The binder covered a patch of the C-lysozyme inhibitor from Salinisphaera orenii where the edge of a β-sheet ran beside a helix near the C-terminus. The patch offered exposed backbone for strand pairing, a hydrophobic stretch between sheet and helix, and charged side chains around the rim. The binder was a 69-residue minibinder. All structures and binding outcomes described here came from computational prediction, not from experiment.

Target sequence: MAAWFARRLVLPQNGARRGLARRDDRADSIPAEEDDAMNRTRLIRAAALLALVSTAAGATAAEGDESLYPSELRQQRPAVAAQYQAMIEPVADEHGWVEDGGTETPISRITLDGSEYVVLSGCKPHDCSAESLVTLLRPGGDAAVGALAVNRGDAGFGPKRSTLTWLGEPDRAERRFIAAYLFR

Starting binder sequence: MPRRITINLEEGIAAARRILERGADLTPDERARIERALRIHRRAPGDERNNRRIRNFLLALHDAFEERQ

Structure prediction before any mutation:
């Protein structure tokens, strides 16, 4: 049972090189990736961005995917921030917490139909079972799509209800992943 | 423009059964997860964690499949 879901997510596991995966987006535009200790690369990544463009080696600072949070990615990548903001616009007034991302987990990467996506996940502070948001960043950062799940209803007011809002018009494969992700 | 879908537990159970009947393109893992949720519901219908799972997971999955039909 857990294996079937893990198998859909396993495609990103190929980079299990001691948790220093190549999927670190905060340093993606800053390829100073010669060293095992690239986790301390915030300024060096920025400065070496231009100097190391000619480096053909695959050893990037992307080895550290640990603890890069969605809000940090958005701060580092204005294009990602813009796509995220466009995606949440229809729900931001009613669900203000989505603007700051709420309580977040570190980003992760998955492959859908041969294309690599970045997964952003967050939930309403102090109320995560009631409201959560999952976002997929499409390859190349050309769009963000996702879903907001709201679980409301309590004893005394009739049956509990859940509302799902699709954001950014995810396609069928994206919706199937998001559905499975919401139940992890 | 965003599509909003609201569902309760009874609707989620009905959706799950329709997906199993019509879901020729379900992966084995999707099918197993739906079947497990229905089994837990029959054994423990008051299991609120499973009931929320039925509402959220099956709502999202059912919507993803309706466009094929």
């Amino acid at each position: 049972m857990a294996a079937w879901f893990a198998r859909r997510l396993v495609l990103p596991q190929n980079g299990a090189r001691r948790g220093l995966a190549r999927r670190d987006d905060r340093a993606d535009s800053i390829p100073a990736e010669e060293d095992d200790a690239m986790n301390r690369t915030r300024l060096i990544r920025a400065a070496a961005l231009l100097a190391l463009v000619s480096t053909a080696a695959g050893a990037t600072a992307a080895e550290g995917d640990e603890s890069l949070y969605p809000s940090e990615l958005r701060q580092q990548r204005p294009a990602v921030a813009a796509q995220y903001q466009a995606m949440i616009e229809p729900v931001a007034d009613e669900h203000g917490w989505v603007e700051d991302g709420g309580t977040e987990t570190p980003i992760s990467r998955i492959t859908l139909d041969g294309s690599e996506y970045v997964v952003l996940s967050g939930c309403k502070p102090h109320d995560c079972s009631a409201e959560s948001l999952v976002t997929l960043l499409r390859p190349g950062g050309d769009a963000a799509v996702g879903a907001l799940a709201v679980n409301r209803g309590d004893a005394g007011f009739g049956p509990k209800r859940s509302t799902l809002t699709w954001l950014g018009e995810p396609d069928r494969a994206e919706r199937r992943f998001i559905a499975a992700y919401l139940f992890r | 423009m965003p599509r909003r879908i609201t569902i309760n537990l009874e609707e989620g159970i009905a959706a799950a059964r329709r997906i199993l009947e019509r879901g020729a393109d379900l992966t084995p893992d999707e099918r197993a997860r739906i079947e497990r949720a229905l089994r837990i519901h029959r054994r423990a219908p008051g299991d609120e964690r499973n009931n929320r799972r039925i509402r959220n997971f099956l709502l999202a999955l059912h919507d993803a499949f309706e466009e094929r039909q």

In the starting complex, binder residues Arg3, Ile5 and Ile7 formed backbone hydrogen bonds with target residues Trp166, Leu164 and Ser162, respectively. The binder's third helix lay alongside, with Phe57 against the target's Ala179, Ala180 and Phe183. Acidic binder residues paired with target Arg172, Arg175 and Arg176. This design served as the first lead, and each trial was compared with the current lead, the best design up to that point.

## Trial 1: N56L

With N56L, binding to the target was predicted to be better. Asn56, in the binder's third helix, had hydrogen-bonded to target Asn151 and Ser162. Leucine gave up those bonds and rested against Ala149 and Ser162, while the binder moved enough to press its Ala64 and Glu67 against target Arg175. Burying a polar amide costs desolvation energy, so a modest hydrophobic side chain may have suited this face of the sheet better. The substitution was carried forward.

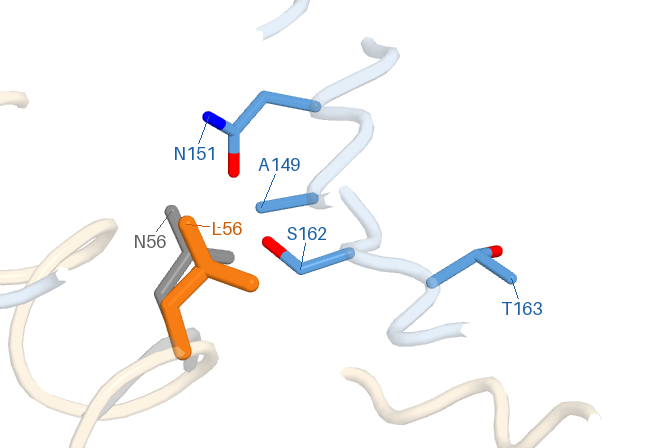
N56L near target Ala149, Asn151, Ser162 and Thr163, with the old binder overlaid on the new pose, the old side chain in gray, the new one in orange and target residues in blue. Only one of the repeated predictions is pictured each time, with dashes for its possible hydrogen bonds; the description keeps to bonds found in a majority of the models.

## Trial 2: E67S

E67S rendered the binder neither more nor less potent in the prediction. Glu67, in the binder's C-terminal loop, had formed a salt bridge with target Arg175, and serine offered a hydrogen bond instead. Charge pairs at an exposed rim compete with water, which may explain why this one was replaceable. The current lead kept Glu67.

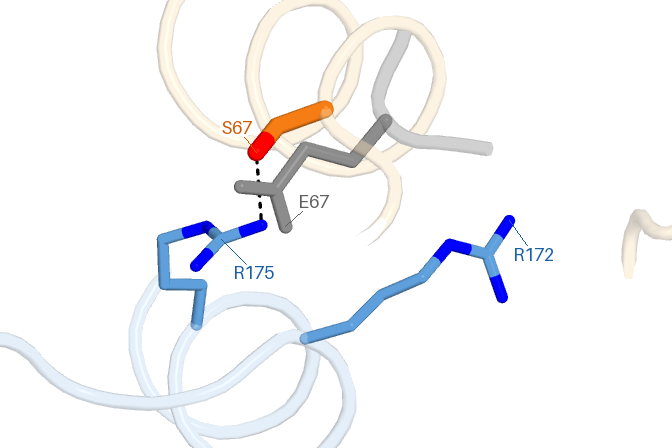
E67S with target Arg172 and Arg175.

## Trial 3: R3Y

The model suggested that R3Y hindered recognition of the target. Binder Arg3 sat just before the strand, hydrogen-bonded through its backbone to target Trp166. Tyrosine preserved that bond and added contact with Trp166 and Arg23, but the binder settled in a different pose. The local contacts did not explain the decline, and the substitution was dropped.

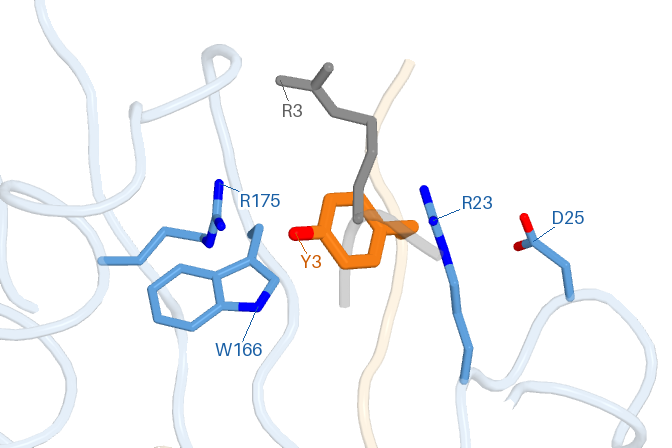
R3Y with target Arg23, Asp25, Trp166 and Arg175, the old binder overlaid on the new pose.

## Trial 4: T27S

The T27S mutant looked like a wash for predicted binding. Thr27, in a binder loop, only grazed target Arg176, as did serine. Removing a methyl group so far out on the periphery apparently mattered little, despite some movement of the binder. The current lead was unchanged.

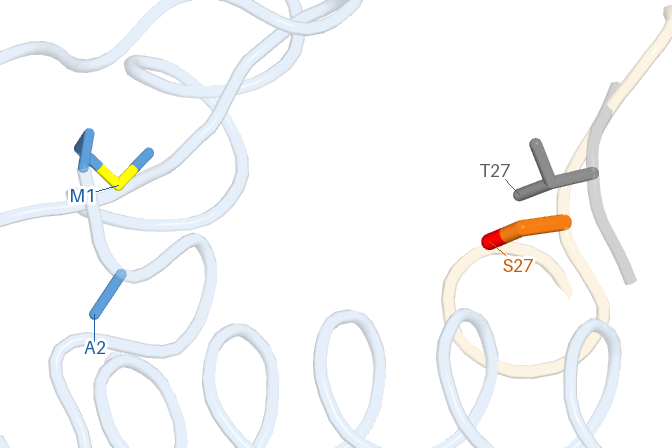
T27S with target Met1 and Ala2.

## Trial 5: D29E

With D29E, binding was expected to be comparable. Neither aspartate nor glutamate at this position in the binder's second helix made lasting contact with the target. The substitution preserved the charge and merely lengthened a side chain outside the interface. It was not kept.

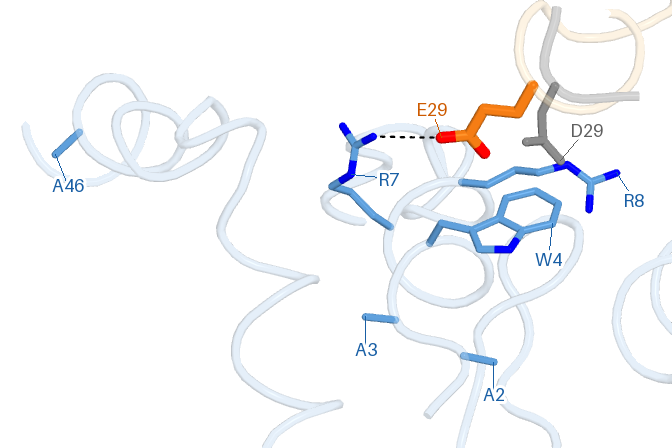
D29E with target Ala2, Ala3, Trp4, Arg7, Arg8 and Ala46.

## Trial 6: N8P

N8P rendered the binder far less potent in the prediction. Asn8, immediately after the binder's strand, had only brushed target Lys160 and Arg161, yet the proline variant could not be placed on the target with confidence. Proline lacks an amide hydrogen and restricts backbone angles, so it may have distorted the end of the pairing strand. The current lead retained Asn8.

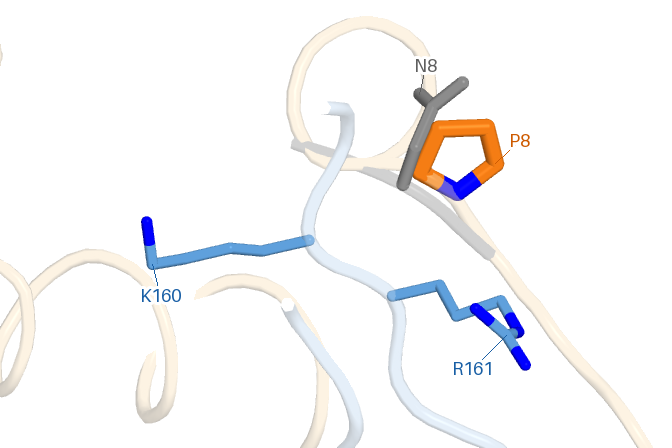
N8P with target Lys160 and Arg161, the variant overlaid on the earlier design's pose.

## Trial 7: F65L

The model suggested that F65L enhanced recognition of the target. In the current lead, Phe65 at the end of the binder's third helix made only glancing contact with target Arg172. Leucine lay against Arg176 as the binder repositioned, although Asp63 and Glu67 lost packing against target Trp166 and Arg175. An arginine's aliphatic stem can serve as a hydrophobic surface, and leucine probably fitted it more readily than a rigid ring did. This variant became the current lead.

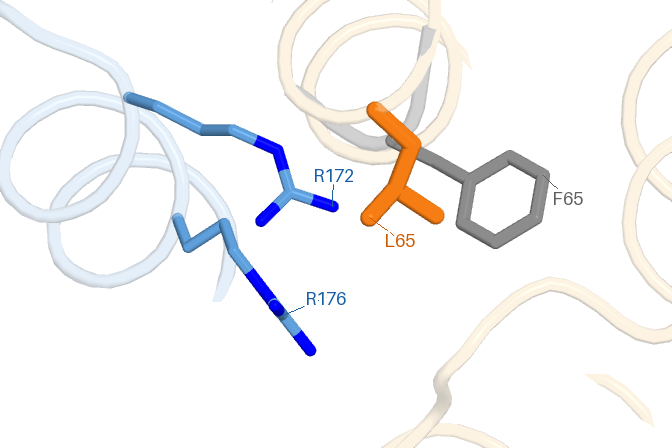
F65L with target Arg172 and Arg176.

## Trial 8: E30H and L56W

Frankly, the E30H/L56W mutant looked like a large step backward in predicted binding. In the binder's second helix, histidine abandoned the salt bridge from Glu30 to target Arg176. At position 56, tryptophan reached target Ser129, Ser132, Ala149 and Asn151 and hydrogen-bonded to Ser162, with some displacement of the binder. The lost charge pair, crowding by the indole, or both could have been responsible. Neither substitution was kept.

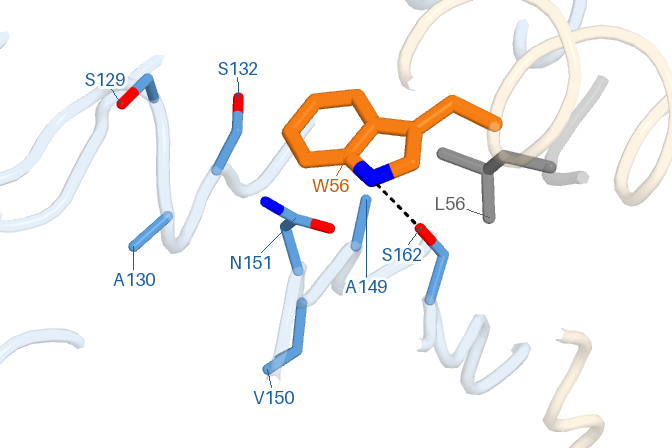
L56W with target Ser129, Ala130, Ser132, Ala149, Val150, Asn151 and Ser162.

## Trial 9: T6N

With T6N, binding was predicted to be much poorer. Thr6, in the binder's strand, had leaned on target Arg161 and hydrogen-bonded to Thr163. Asparagine made only faint contact with Ser162 and Thr163, and the binder adopted another pose. Threonine's β-branched side chain favors strands, whereas asparagine does not, so the substitution probably cost both contacts and backbone preference. It was discarded.

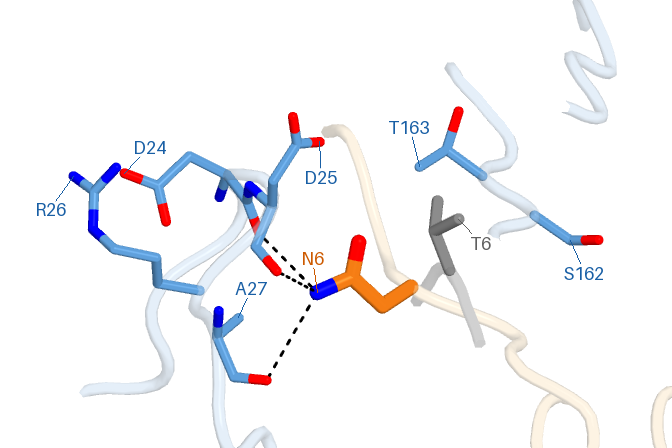
T6N with target Asp24, Asp25, Arg26, Ala27, Ser162 and Thr163, the old binder overlaid on the new pose.

## Trial 10: A60M

A60M rendered the binder much less potent, according to the model. Ala60, in the binder's third helix, had nestled against target Trp166 and Ala179. Methionine also reached Leu164, Ile178 and Leu182, but the binder moved and its Arg3 lost packing against Trp166. Although the surroundings were hydrophobic, the longer side chain probably wedged apart surfaces that alanine had allowed to meet. Ala60 stayed.

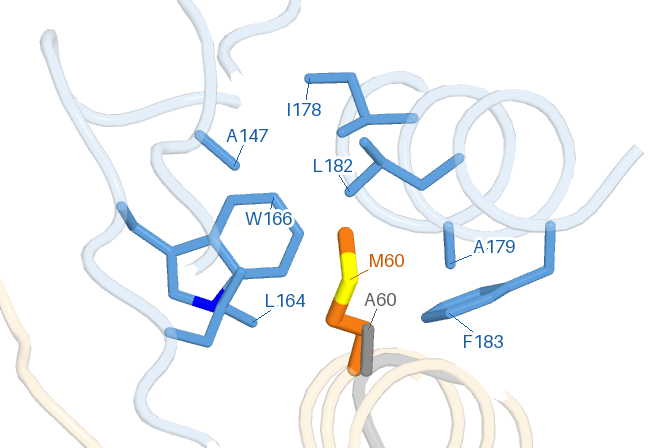
A60M with target Ala147, Leu164, Trp166, Ile178, Ala179, Leu182 and Phe183, the old binder overlaid on the new pose.

## Trial 11: R55Y

The model suggested that R55Y severely hindered recognition. From the binder's third helix, Arg55 had stretched along target residues 160 to 162, hydrogen-bonding to Ser162 and forming a salt bridge with Asp154. Tyrosine covered similar ground and bonded to the backbone of Lys160, but lost both of arginine's polar links. The site seemed to need a long, positively charged donor, and Arg55 was retained.

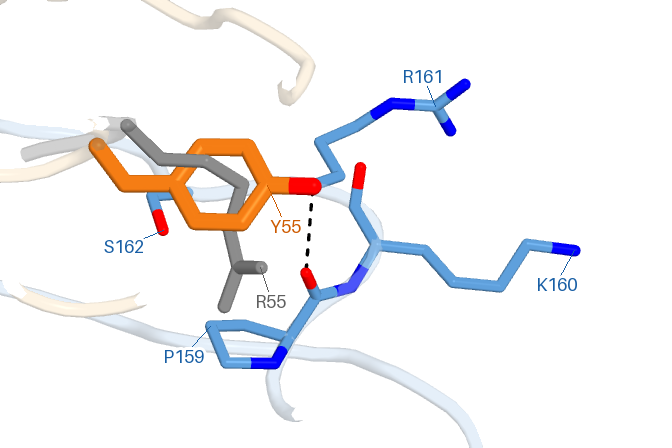
R55Y with target Pro159, Lys160, Arg161 and Ser162, the old binder overlaid on the new pose.

## Trial 12: R53Q and D63H

The R53Q/D63H mutant looked like a step backward for modelled binding. Both positions lay in the binder's third helix. Glutamine maintained the contact of Arg53 with target Phe183 and added a hydrogen bond to its backbone. Histidine lost the hydrogen bond from Asp63 to target Trp166 and removed a negative charge near Arg175. That made D63H the more plausible cause, though it was never tested alone. Both substitutions were dropped.

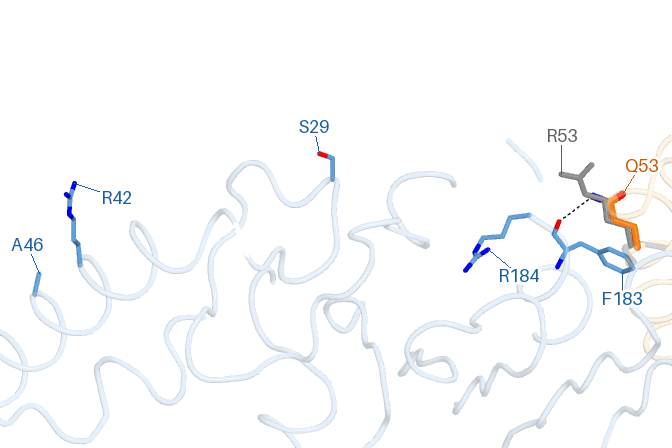
R53Q with target Ser29, Arg42, Ala46, Phe183 and Arg184.

## Trial 13: I5L and L61D

With I5L and L61D together, binding was expected to be far poorer. Leucine at position 5 preserved the strand's backbone bond to target Leu164. In the third helix, Leu61 had lightly touched target Arg176 and Ala179, whereas aspartate made no consistent contact, and the binder docked differently. Losing β-branching in the strand or putting a charge in place of a helical leucine might have unsettled the binder's fold, but the two effects could not be separated. The current lead stood.

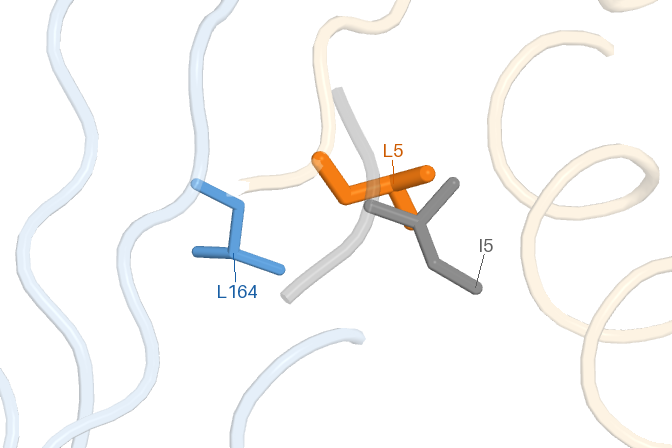
I5L with target Leu164, the old binder overlaid on the new pose.

## Trial 14: E48Y

E48Y rendered the binder more potent in the prediction. Glu48, early in the binder's third helix, had formed a salt bridge with target Lys160 but also sat near the like-charged Asp154. Tyrosine made no persistent contact in this trial. Elsewhere, binder Ile5 gained packing against target Leu164, and binder Arg33 traded packing on Phe183 for a hydrogen bond to its backbone and contact with Ala180. Relief of repulsion from Asp154 may have outweighed the lost salt bridge. The substitution joined the current lead.

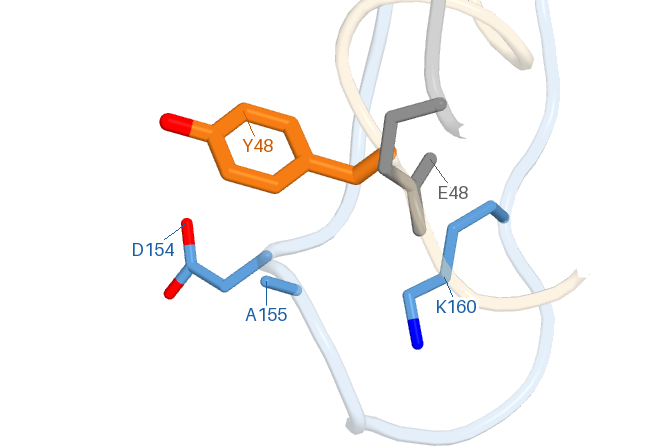
E48Y with target Asp154, Ala155 and Lys160.

## Trial 15: I7V

The model suggested that I7V strongly hindered recognition. Valine preserved the backbone bond between the binder's strand and target Ser162. Other interactions disappeared, however, including binder Asp25's salt bridge to target Arg176 and binder Leu59's contact with target Thr163. Isoleucine's extra carbon may have helped brace the binder internally, but the contacts at position 7 gave no direct explanation. Ile7 remained.

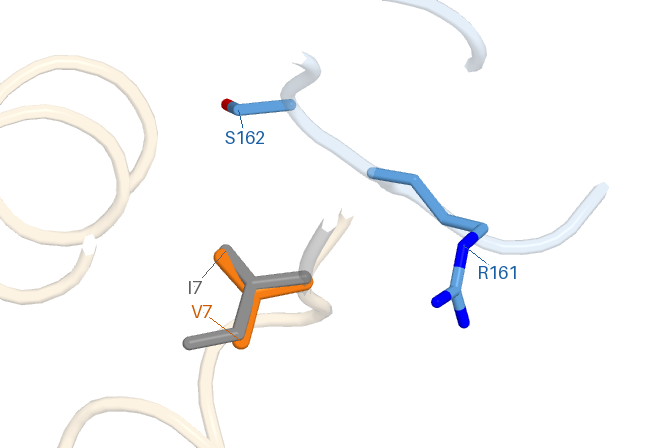
I7V with target Arg161 and Ser162.

## Trial 16: R53Y and L59A

The R53Y/L59A mutant looked like an improvement in predicted binding. In the binder's third helix, tyrosine stayed against target Phe183 while giving up the hydrogen bond from Arg53 to the backbone of target Arg184. Alanine withdrew from target Thr163 and Leu164, which Leu59 had touched. An aromatic partner may have suited Phe183, or the smaller residue may have let the helix settle, but neither substitution could be credited alone. Both were carried forward.

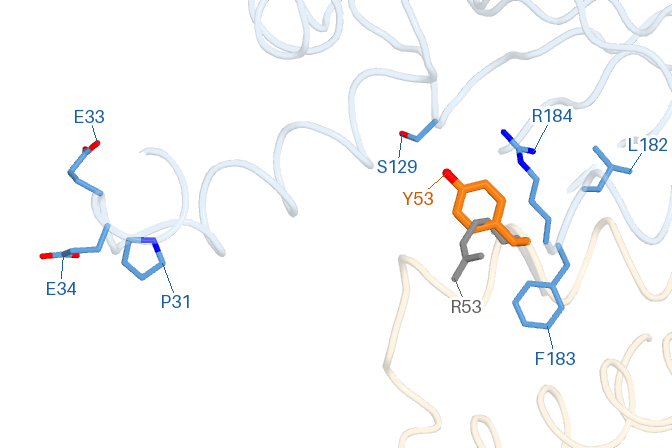
R53Y with target Pro31, Glu33, Glu34, Ser129, Leu182, Phe183 and Arg184.

## The resulting design

The best design combined E48Y, R53Y, N56L, L59A and F65L, all in the third helix. It was predicted to bind far better than the starting design, with a confidently modelled interface in which binder Tyr48 now lay against target Asp154.

Final binder sequence: MPRRITINLEEGIAAARRILERGADLTPDERARIERALRIHRRAPGDYRNNRYIRLFLAALHDALEERQ

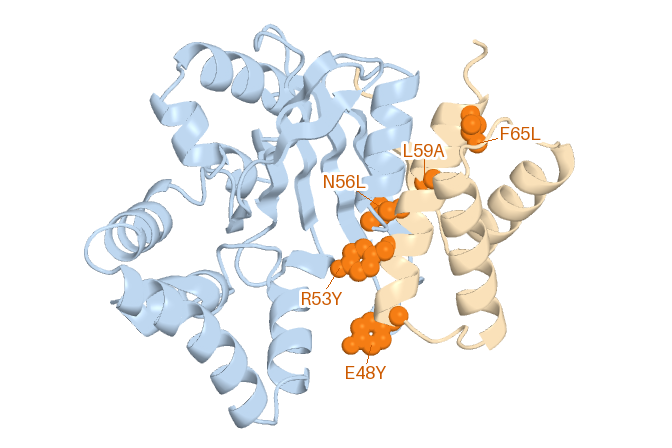
The whole final complex, with the target in pale blue, the binder in pale orange and side chains that differ from the start as orange spheres.

## What this target wanted

The predictions favored a binder strand paired with target Ser162, Leu164 and Trp166, with threonine at binder position 6 and isoleucine at 7. Along the third helix, they favored leucine at 56 against the sheet, a small alanine at 60 beside Trp166, and leucine at 65 against Arg176. Target Phe183 was covered by binder Tyr53, Ile54 and the untested Phe57.

Among charged positions, the clearest preference was for binder Arg55, paired with target Asp154, with neutral tyrosine favored over glutamate at nearby position 48. Binder Glu30 and Asp63 also seemed worth keeping opposite the target's arginines, though each was changed only alongside another residue. Positions 27, 29 and 67 tolerated the substitutions tried.

The predictions argued against proline just after the strand, tyrosine just before it, a long side chain at 60 and, less certainly, tryptophan at 56 or aspartate at 61. Larger residues often touched more of the target while lowering predicted binding, so fit and complementary charge appeared to matter more than added contact.